# Mutating a minibinder against an Oscillospiraceae DUF4093 domain-containing protein

Target sequence: MEKLKISRAIIVEGKYDKIKLSSIVDGVIIVTNGFRIYKDPDKAALIRYYAQHGGIAILTDSDTAGFRIRGHIKGIVPKGDIVNVYVPEIFGKEKRKTEPSKEGLLGVEGVPADIIREAFEKAGIIGEKVADRELMTKLDFYELGLSGRPDSSRLRQLVCEKLSLPKKLTANALLEVVNTMLDKESLQALIEELTSENNKDKENSVD

Starting minibinder, 80 residues: GRSLEEKLAEVEAILEKEFGPEVARDIVKELYKLFKKHPNPSEEEKFNIAGFFIEPLMEGSPESEIKAFARRLAKVLSSN

This is the structural model for those sequences.
Amino acid sequence: MEKLKISRAIIVEGKYDKIKLSSIVDGVIIVTNGFRIYKDPDKAALIRYYAQHGGIAILTDSDTAGFRIRGHIKGIVPKGDIVNVYVPEIFGKEKRKTEPSKEGLLGVEGVPADIIREAFEKAGIIGEKVADRELMTKLDFYELGLSGRPDSSRLRQLVCEKLSLPKKLTANALLEVVNTMLDKESLQALIEELTSENNKDKENSVD
Amino acid sequence: GRSLEEKLAEVEAILEKEFGPEVARDIVKELYKLFKKHPNPSEEEKFNIAGFFIEPLMEGSPESEIKAFARRLAKVLSSN
């Protein structure tokens, strides 16, 4: 079945929600890890960035914890472009004969894909027009030296510094952010500039 | 020795068990493209590439757990 094209960054609670959605939607998916978002300023800044650049969609479980996370995100992005995506309350247990959750509701990861697709349709965000730029892939990042290579972590730090991004972004986080800022050729030119600047620079200028 | 396709079939089985069949297939398709275009990665590159692909699926897990899983996949990619 063809993936839904969602231009907004999609905010979910946990890694299994992201895993479920990655087979249903084509888009950026950010995991809050429940209440850990309160103590993660880099992730909060990333969410704020997307809320101001293309918008976000919040998809959490239909339980008390999910509604609290929605409220917190709205608090940190008071003027951002936010759409709430709601899945219906479904009482039951996970497929593997797991006992029902303490609250008796399926989490997003347990909700059938068709119901998730309907939730996105009802939110009105499928196929929204955004600048139709060809996106860099993980293969592109590997070829640019930003992932997979022995020195990739250092190169990513230099790129982050140059772009005024948090220095500790993972390769995956950086890929997602630069895809909203640059095309591949521009990023390649930036990298060439950075490596040229360091070619004759002082030893141990990195750290 | 084992072909790229055979190694990736084993990688897919491992990923499917942890993350489901659709995600596993998606990752293996991307790994196939990468390794077909760049067929001789070093052992360090296999580990780093595996980590790059699985890290988003394990967001919030301890870094040691992510690295251990990446190492497991890299061993399959290095097998004969």
């Amino acid at each position: 079945m063809e993936k839904l094209k969602i231009s907004r960054a999609i905010i979910v609670e946990g890694k299994y929600d992201k895993i479920k959605l990655s087979s249903i939607v084509d888009g950026v998916i950010i995991v809050t890890n429940g209440f850990r978002i309160y103590k993660d300023p880099d992730k909060a800044a990333l969410i704020r960035y997307y809320a101001q650049h293309g918008g976000i969609a919040i998809l959490t479980d239909s339980d008390t914890a999910g509604f609290r996370i929605r409220g917190h995100i709205k608090g940190i992005v008071p003027k951002g472009d936010i759409v709430n995506v709601y899945v219906p309350e479904i009482f039951g247990k996970e497929k593997r004969k797991t006992e029902p959750s303490k609250e008796g509701l399926l989490g997003v990861e347990g909700v059938p894909a068709d119901i998730i697709r309907e939730a996105f349709e009802k939110a009105g965000i499928i196929g929204e027009k955004v600048a139709d730029r060809e996106l860099m892939t993980k293969l592109d990042f590997y070829e640019l030296g930003l992932s997979g290579r022995p020195d990739s972590s250092r190169l990513r730090q230099l790129v982050c510094e140059k772009l005024s991004l948090p220095k500790k972004l993972t390769a995956n986080a950086l890929l997602e952010v630069v895809n909203t800022m640059l095309d591949k050729e521009s990023l390649q030119a930036l990298i060439e500039e950075l490596t040229s600047e360091n070619n004759k620079d002082k030893e141990n200028s990195v750290d | 020795g084992r072909s790229l396709e055979e190694k990736l079939a084993e990688v897919e089985a491992i990923l499917e068990k942890e993350f489901g069949p659709e995600v596993a297939r998606d990752i293996v398709k991307e790994l196939y493209k990468l390794f077909k275009k760049h067929p001789n990665p070093s052992e360090e590159e296999k580990f780093n590439i595996a980590g790059f692909f699985i890290e988003p699926l394990m967001e919030g897990s301890p870094e040691s757990e992510i690295k251990a899983f990446a190492r497991r996949l890299a061993k399959v990619l290095s097998s004969n």

The site on this DUF4093 domain-containing protein spanned two regions. One held target Ile19, Ser22 and Ser23, along with Lys3, Lys15, Lys18, Arg36 and Lys43. The other comprised the helix from Lys138 to Glu143, the following loop around Gly148, and Ala171 and Asn172. The binder approached mainly through its second and third helices and adjoining loops.

All structures and binding effects described here were inferred by computation, not observed in experiments. Each variant was built on the best design so far, called the incumbent, and compared with it.

## The binder's second and third helices and their loops

P56M replaced a proline in the binder's third helix that rested against target Asn172. The mutation was predicted to destabilize the complex severely, and it was dropped. No reliable binding arrangement emerged, so contacts could not explain the loss, though proline's compact ring may have set a local shape that methionine could not hold.

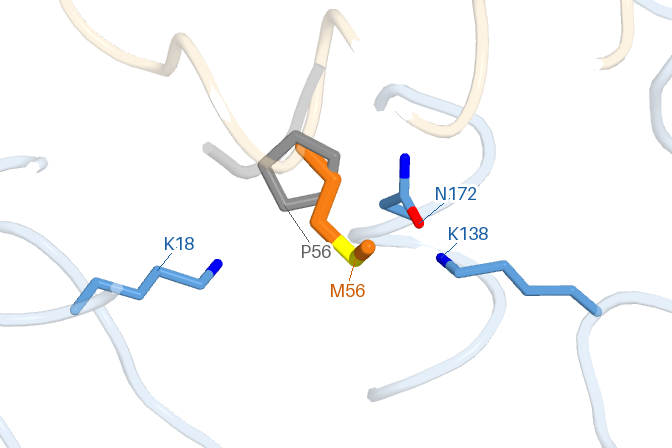
P56M laid onto the earlier pose, with the old side chain gray, the new one orange, and target Lys18, Lys138 and Asn172 blue. The close-ups each come from a single predicted structure, whose polar contacts are dashed; a bond that most other predictions lack is treated as absent in the text.

D26W and H38R came together. Binder Asp26 had formed a salt bridge with target Lys3, while His38 lay against target Tyr142 and hydrogen-bonded to Glu143. By the model, this variant was far less likely to bind. It could not be placed with confidence, and neither mutation could be blamed individually.

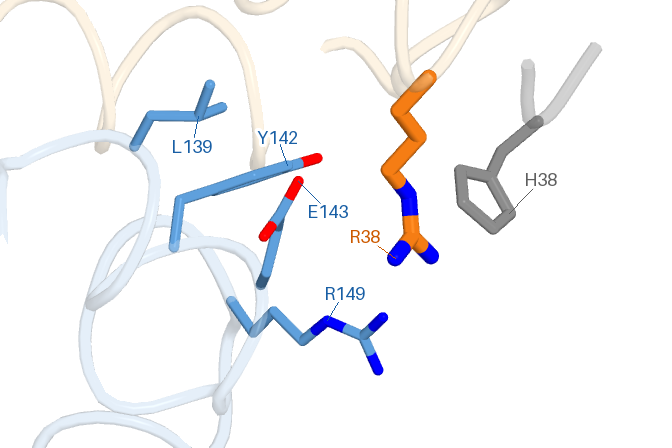
H38R with target Leu139, Tyr142, Glu143 and Arg149.

F52Q changed a third-helix phenylalanine nestled among target Lys138, Phe141, Ser147, Ala171 and Asn172. The predicted effect was negative. Glutamine kept the backbone hydrogen bond to Asn172 and added side-chain bonds to Ser147 and Asn172, but it lost Phe141, and binder Pro56 came away from Asn172. The polar bonds apparently did not repay the loss of aromatic packing.

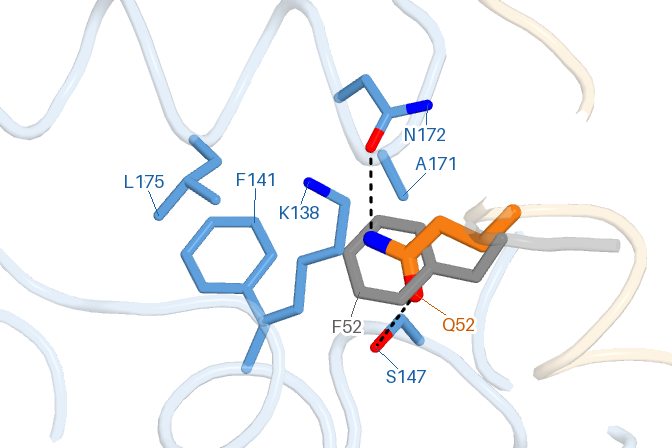
F52Q among target Lys138, Phe141, Ser147, Ala171, Asn172 and Leu175.

Next door, F53I replaced a ring that leaned on target Lys138. This was expected to reduce affinity. Isoleucine still touched Lys138, now joined by binder Glu30, but binder Phe19, Asp26 and Glu45 lost their respective links to target Ile19, Lys3 and Tyr142. The branched side chain may have altered how the helices sat.

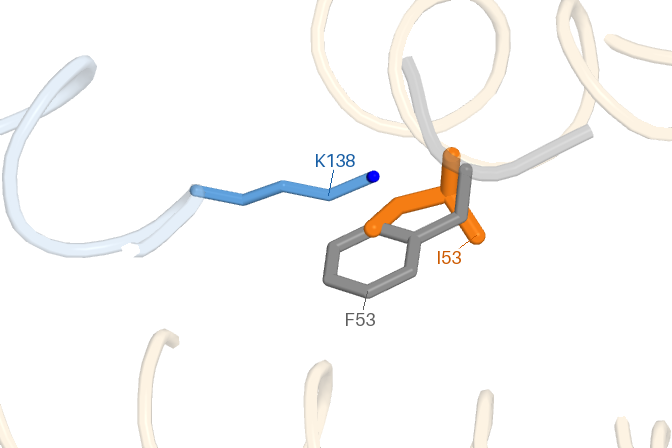
F53I beside target Lys138.

E59K reversed the charge of a binder loop residue that paired with target Lys18 and Lys43 and touched Val31. Predicted binding was essentially unchanged, so the incumbent stayed. Lysine found no lasting partner, and binder contacts with target Ile19, Lys3 and Arg36 also lapsed. The contacts did not explain why these losses cost so little.

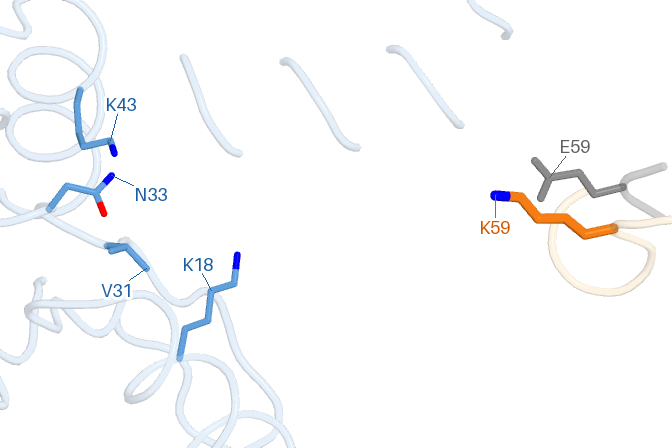
E59K with target Lys18, Val31, Asn33 and Lys43.

D26S removed the second-helix carboxylate that paired with target Lys3. The variant was about as likely to bind, by the model, and was not kept. Serine made no persistent contact, and binder Ser61 lost its hydrogen bond to target Lys15. The salt bridge seemed dispensable, as is common where water competes for the charges.

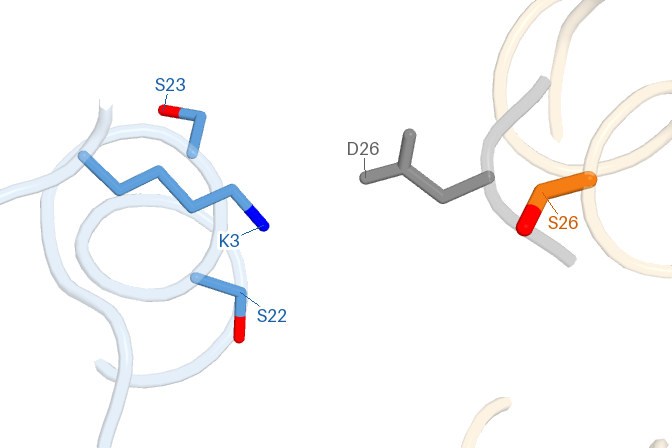
D26S near target Lys3, Ser22 and Ser23.

## The surfaces around target Tyr142 and Ile19

P41V altered a proline in the loop between the binder's second and third helices, where it had no regular contact with the target. The mutation was predicted to boost binding, and this variant became the incumbent. Valine reached target Tyr142 and the pose shifted: binder Glu59 left target Val31 and gained a salt bridge to Lys74, while binder Phe19 and Asp26 lost their partners. Nonpolar cover for the tyrosine, or a freer loop backbone, could have accounted for the gain.

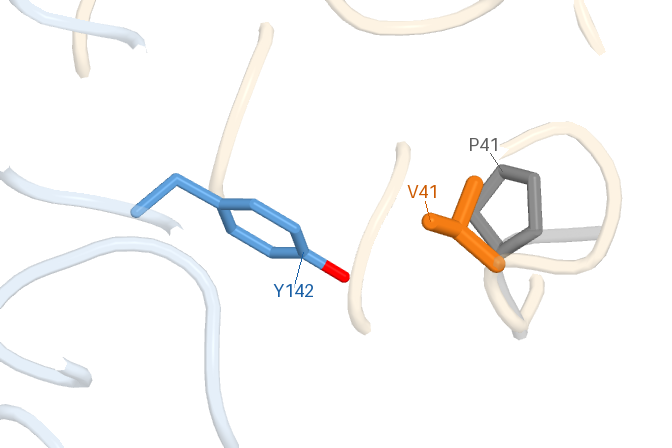
P41V beside target Tyr142, with the old binder laid onto the new pose.

L57F enlarged a third-helix leucine that had touched target Ile19 at the start but had no firm contact in the incumbent. It was expected to enhance affinity and was carried forward with Val41. The ring lay against target Ile19 and Ser22, and binder Phe19, Glu22 and Asp26 engaged target Ile19, Ser23 and Lys3, respectively. Contacts with target Arg149 and Lys74 fell away. Phenylalanine probably spanned a gap and settled this side of the interface.

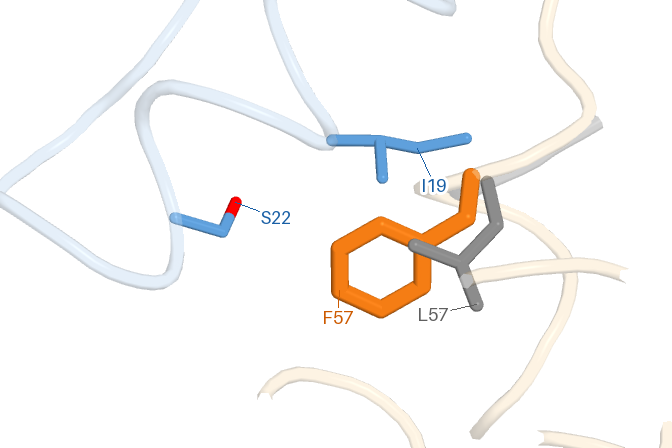
L57F with target Ile19 and Ser22, the old binder laid onto the new pose.

E45T shortened a third-helix glutamate that both touched and hydrogen-bonded to target Tyr142. The predicted effect was neutral, and Glu45 stayed. Threonine held the contact without the hydrogen bond, while the backbone of binder Gly60 bonded to target Arg36. The bond to the tyrosine thus appeared replaceable.

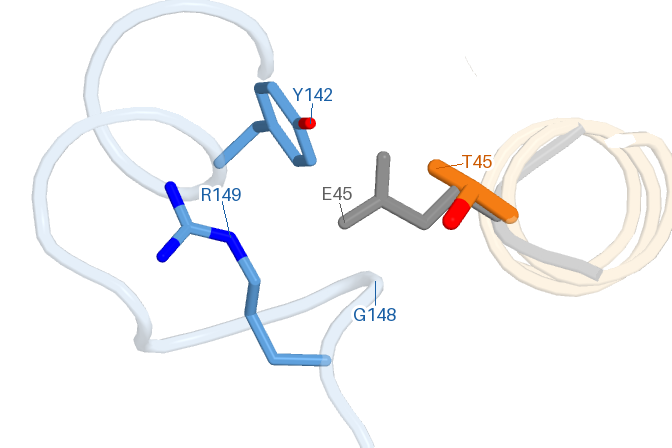
E45T with target Tyr142, Gly148 and Arg149.

L34W put tryptophan in place of a second-helix leucine that sat against target Leu139 and Tyr142. Expected affinity hardly moved, so leucine was retained. Tryptophan kept those partners and added target Lys138, but binder Ile49 lost touch with Tyr142. The extra bulk may simply have traded one contact for another.

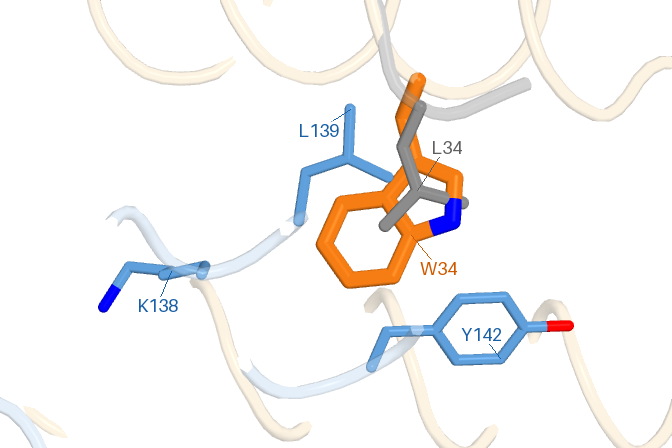
L34W against target Lys138, Leu139 and Tyr142.

E45L returned to the binder glutamate that bonded to target Tyr142. This mutation was predicted to diminish binding. Leucine only grazed target Tyr142, Gly148, Arg149 and Pro150. Taken with the threonine result, this suggested that the position needed close contact with the tyrosine, which greater hydrophobicity did not guarantee.

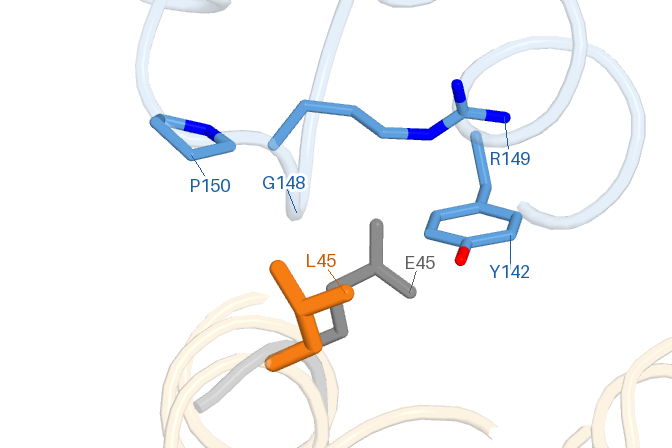
E45L near target Tyr142, Gly148, Arg149 and Pro150.

V41P and M58P placed prolines in two binder loops, where Val41 had rested on target Tyr142 and Met58 had brushed target Lys15. The predicted effect was strongly negative, and no dependable pose was found. Earlier designs had docked with Pro41, which cast suspicion on backbone strain from Pro58, but that mutation was never tested alone.

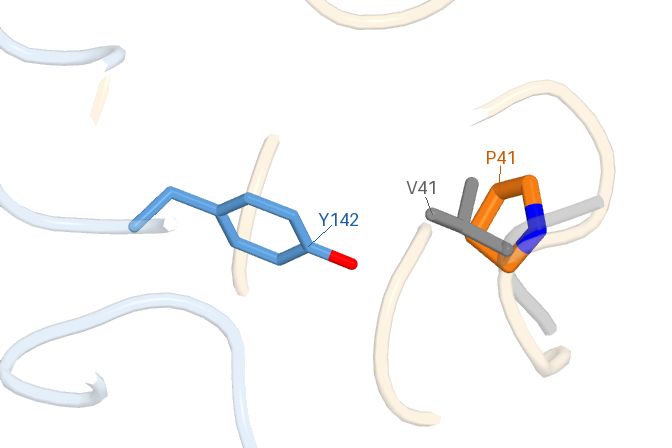
V41P beside target Tyr142.

F57I exchanged the binder ring lying on target Ile19 and Ser22 for a smaller, branched side chain. By the model, the variant was less likely to bind. Isoleucine made no sustained contact, much like leucine after the pose shifted, supporting the inference that this position needed phenylalanine's reach.

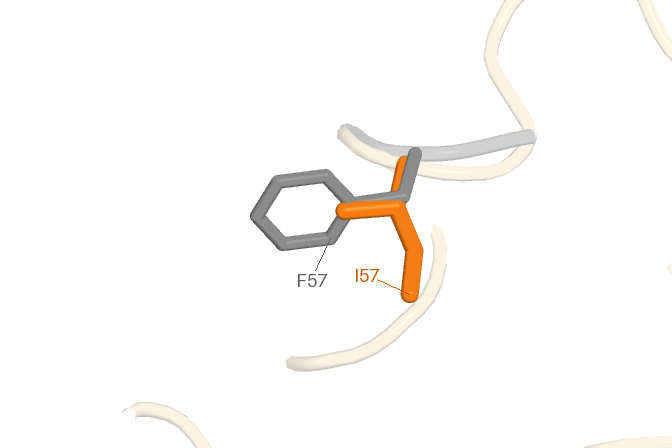
F57I with the old binder laid onto the new pose and no target residue close enough to be drawn.

V23Y enlarged a second-helix valine that only skimmed target Ile19 and Ser22. The change was predicted to destabilize the complex. Tyrosine pressed against these residues and hydrogen-bonded to the Ile19 backbone, but binder Phe19 and Phe57 lost Ile19, and binder Glu22 lost target Ser23. The new ring probably crowded out neighbors that already served this patch.

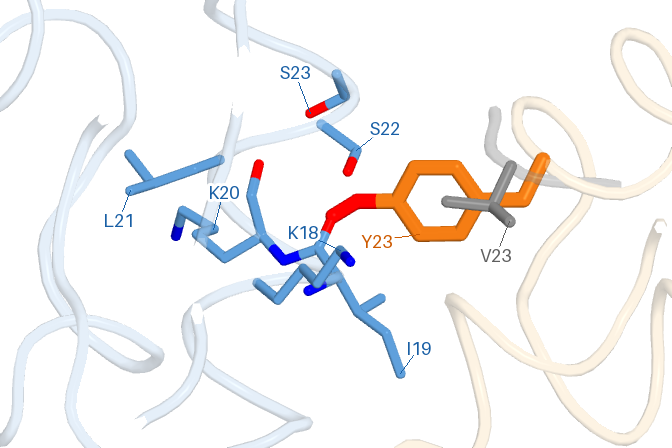
V23Y alongside target residues Lys18 through Ser23, including Ile19 and Ser22.

V41I added a carbon to the binder valine that touched target Tyr142. No appreciable change in affinity was expected, and Val41 remained. Isoleucine made the same contact, suggesting that either branched, nonpolar residue was enough.

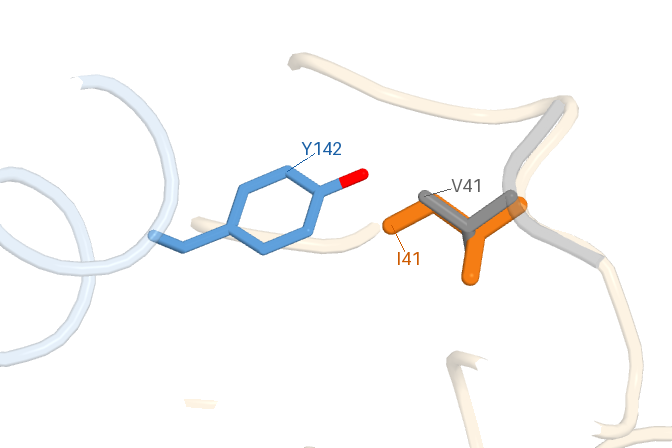
V41I beside target Tyr142.

## The target's Ser147 loop and Lys15 helix

I49E and S61D introduced two acidic side chains. In the binder's third helix, Ile49 had touched target Tyr142, and in the following loop Ser61 had hydrogen-bonded to target Lys15. Together the mutations were predicted to stabilize the complex, and both entered the incumbent. Glu49 kept the tyrosine contact and hydrogen-bonded to target Ser147 and the Gly148 backbone, while Asp61 formed a salt bridge with Lys15. Each carboxylate plausibly suited its surroundings, one meeting hydrogen-bond donors and the other a positive charge, but their contributions could not be separated.

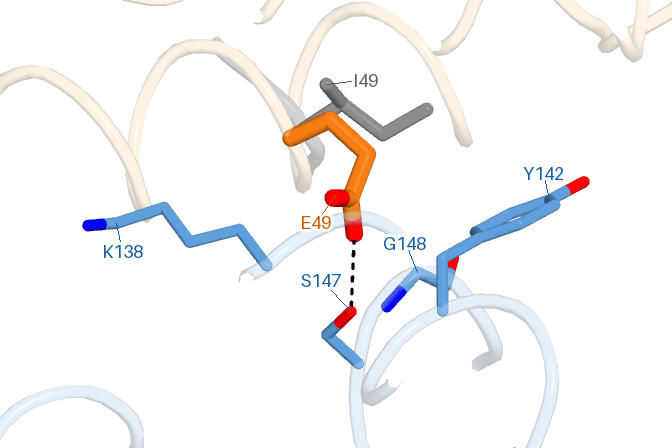
I49E with target Lys138, Tyr142, Ser147 and Gly148.

E49K and F57L changed the binder glutamate that engaged target Tyr142, Ser147 and Gly148, along with the ring that covered target Ile19 and Ser22. The pair was expected to reduce affinity sharply, and the binder could not be reliably positioned. Lysine could not have accepted glutamate's hydrogen bonds, and leucine had fallen short of the target before, so either or both may have contributed.

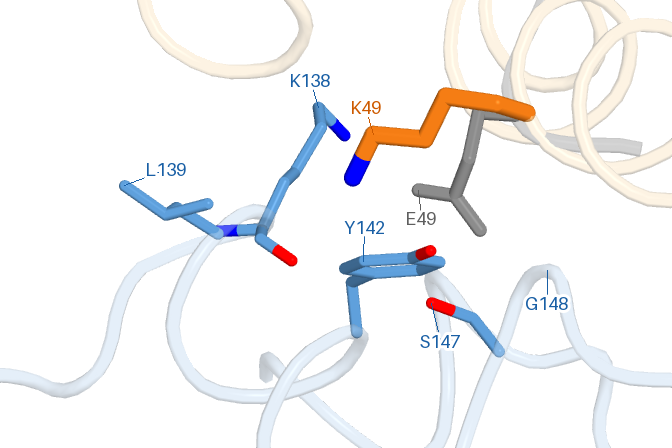
E49K with target Lys138, Leu139, Tyr142, Ser147 and Gly148.

## The whole interface

The best design carried P41V, I49E, L57F and S61D. By the model, it was far more likely to bind than the starting design, and its interface was predicted with confidence.

Final sequence: GRSLEEKLAEVEAILEKEFGPEVARDIVKELYKLFKKHPNVSEEEKFNEAGFFIEPFMEGDPESEIKAFARRLAKVLSSN

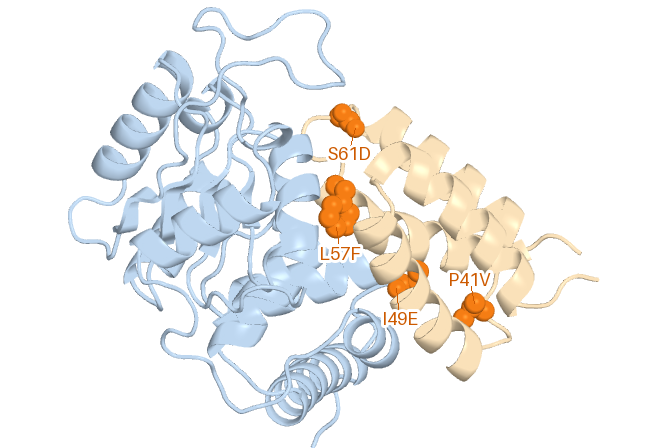
The final complex, with the target pale blue, the binder pale orange, and side chains that differ from the start as orange spheres.

The predictions favored aromatic residues along the binder's third helix: Phe52 against target Phe141 and Ala171, Phe53 on target Lys138, and Phe57 across target Ile19 and Ser22. Around target Tyr142, they favored valine or isoleucine at binder position 41, and accepted glutamate or threonine at 45 and leucine or tryptophan at 34. Acidic residues at binder positions 49 and 61 were favored as a pair, facing the target's Ser147 loop and Lys15, whereas the salt bridges from positions 26 and 59 appeared optional.

The predictions argued against replacing the binder's third-helix rings with smaller side chains, and against methionine for Pro56, leucine at 45 or tyrosine at 23. They also strongly disfavored D26W with H38R, V41P with M58P, and E49K with F57L. Overall, they favored side chains that filled a gap or met a polar partner while leaving the aromatic contacts in place.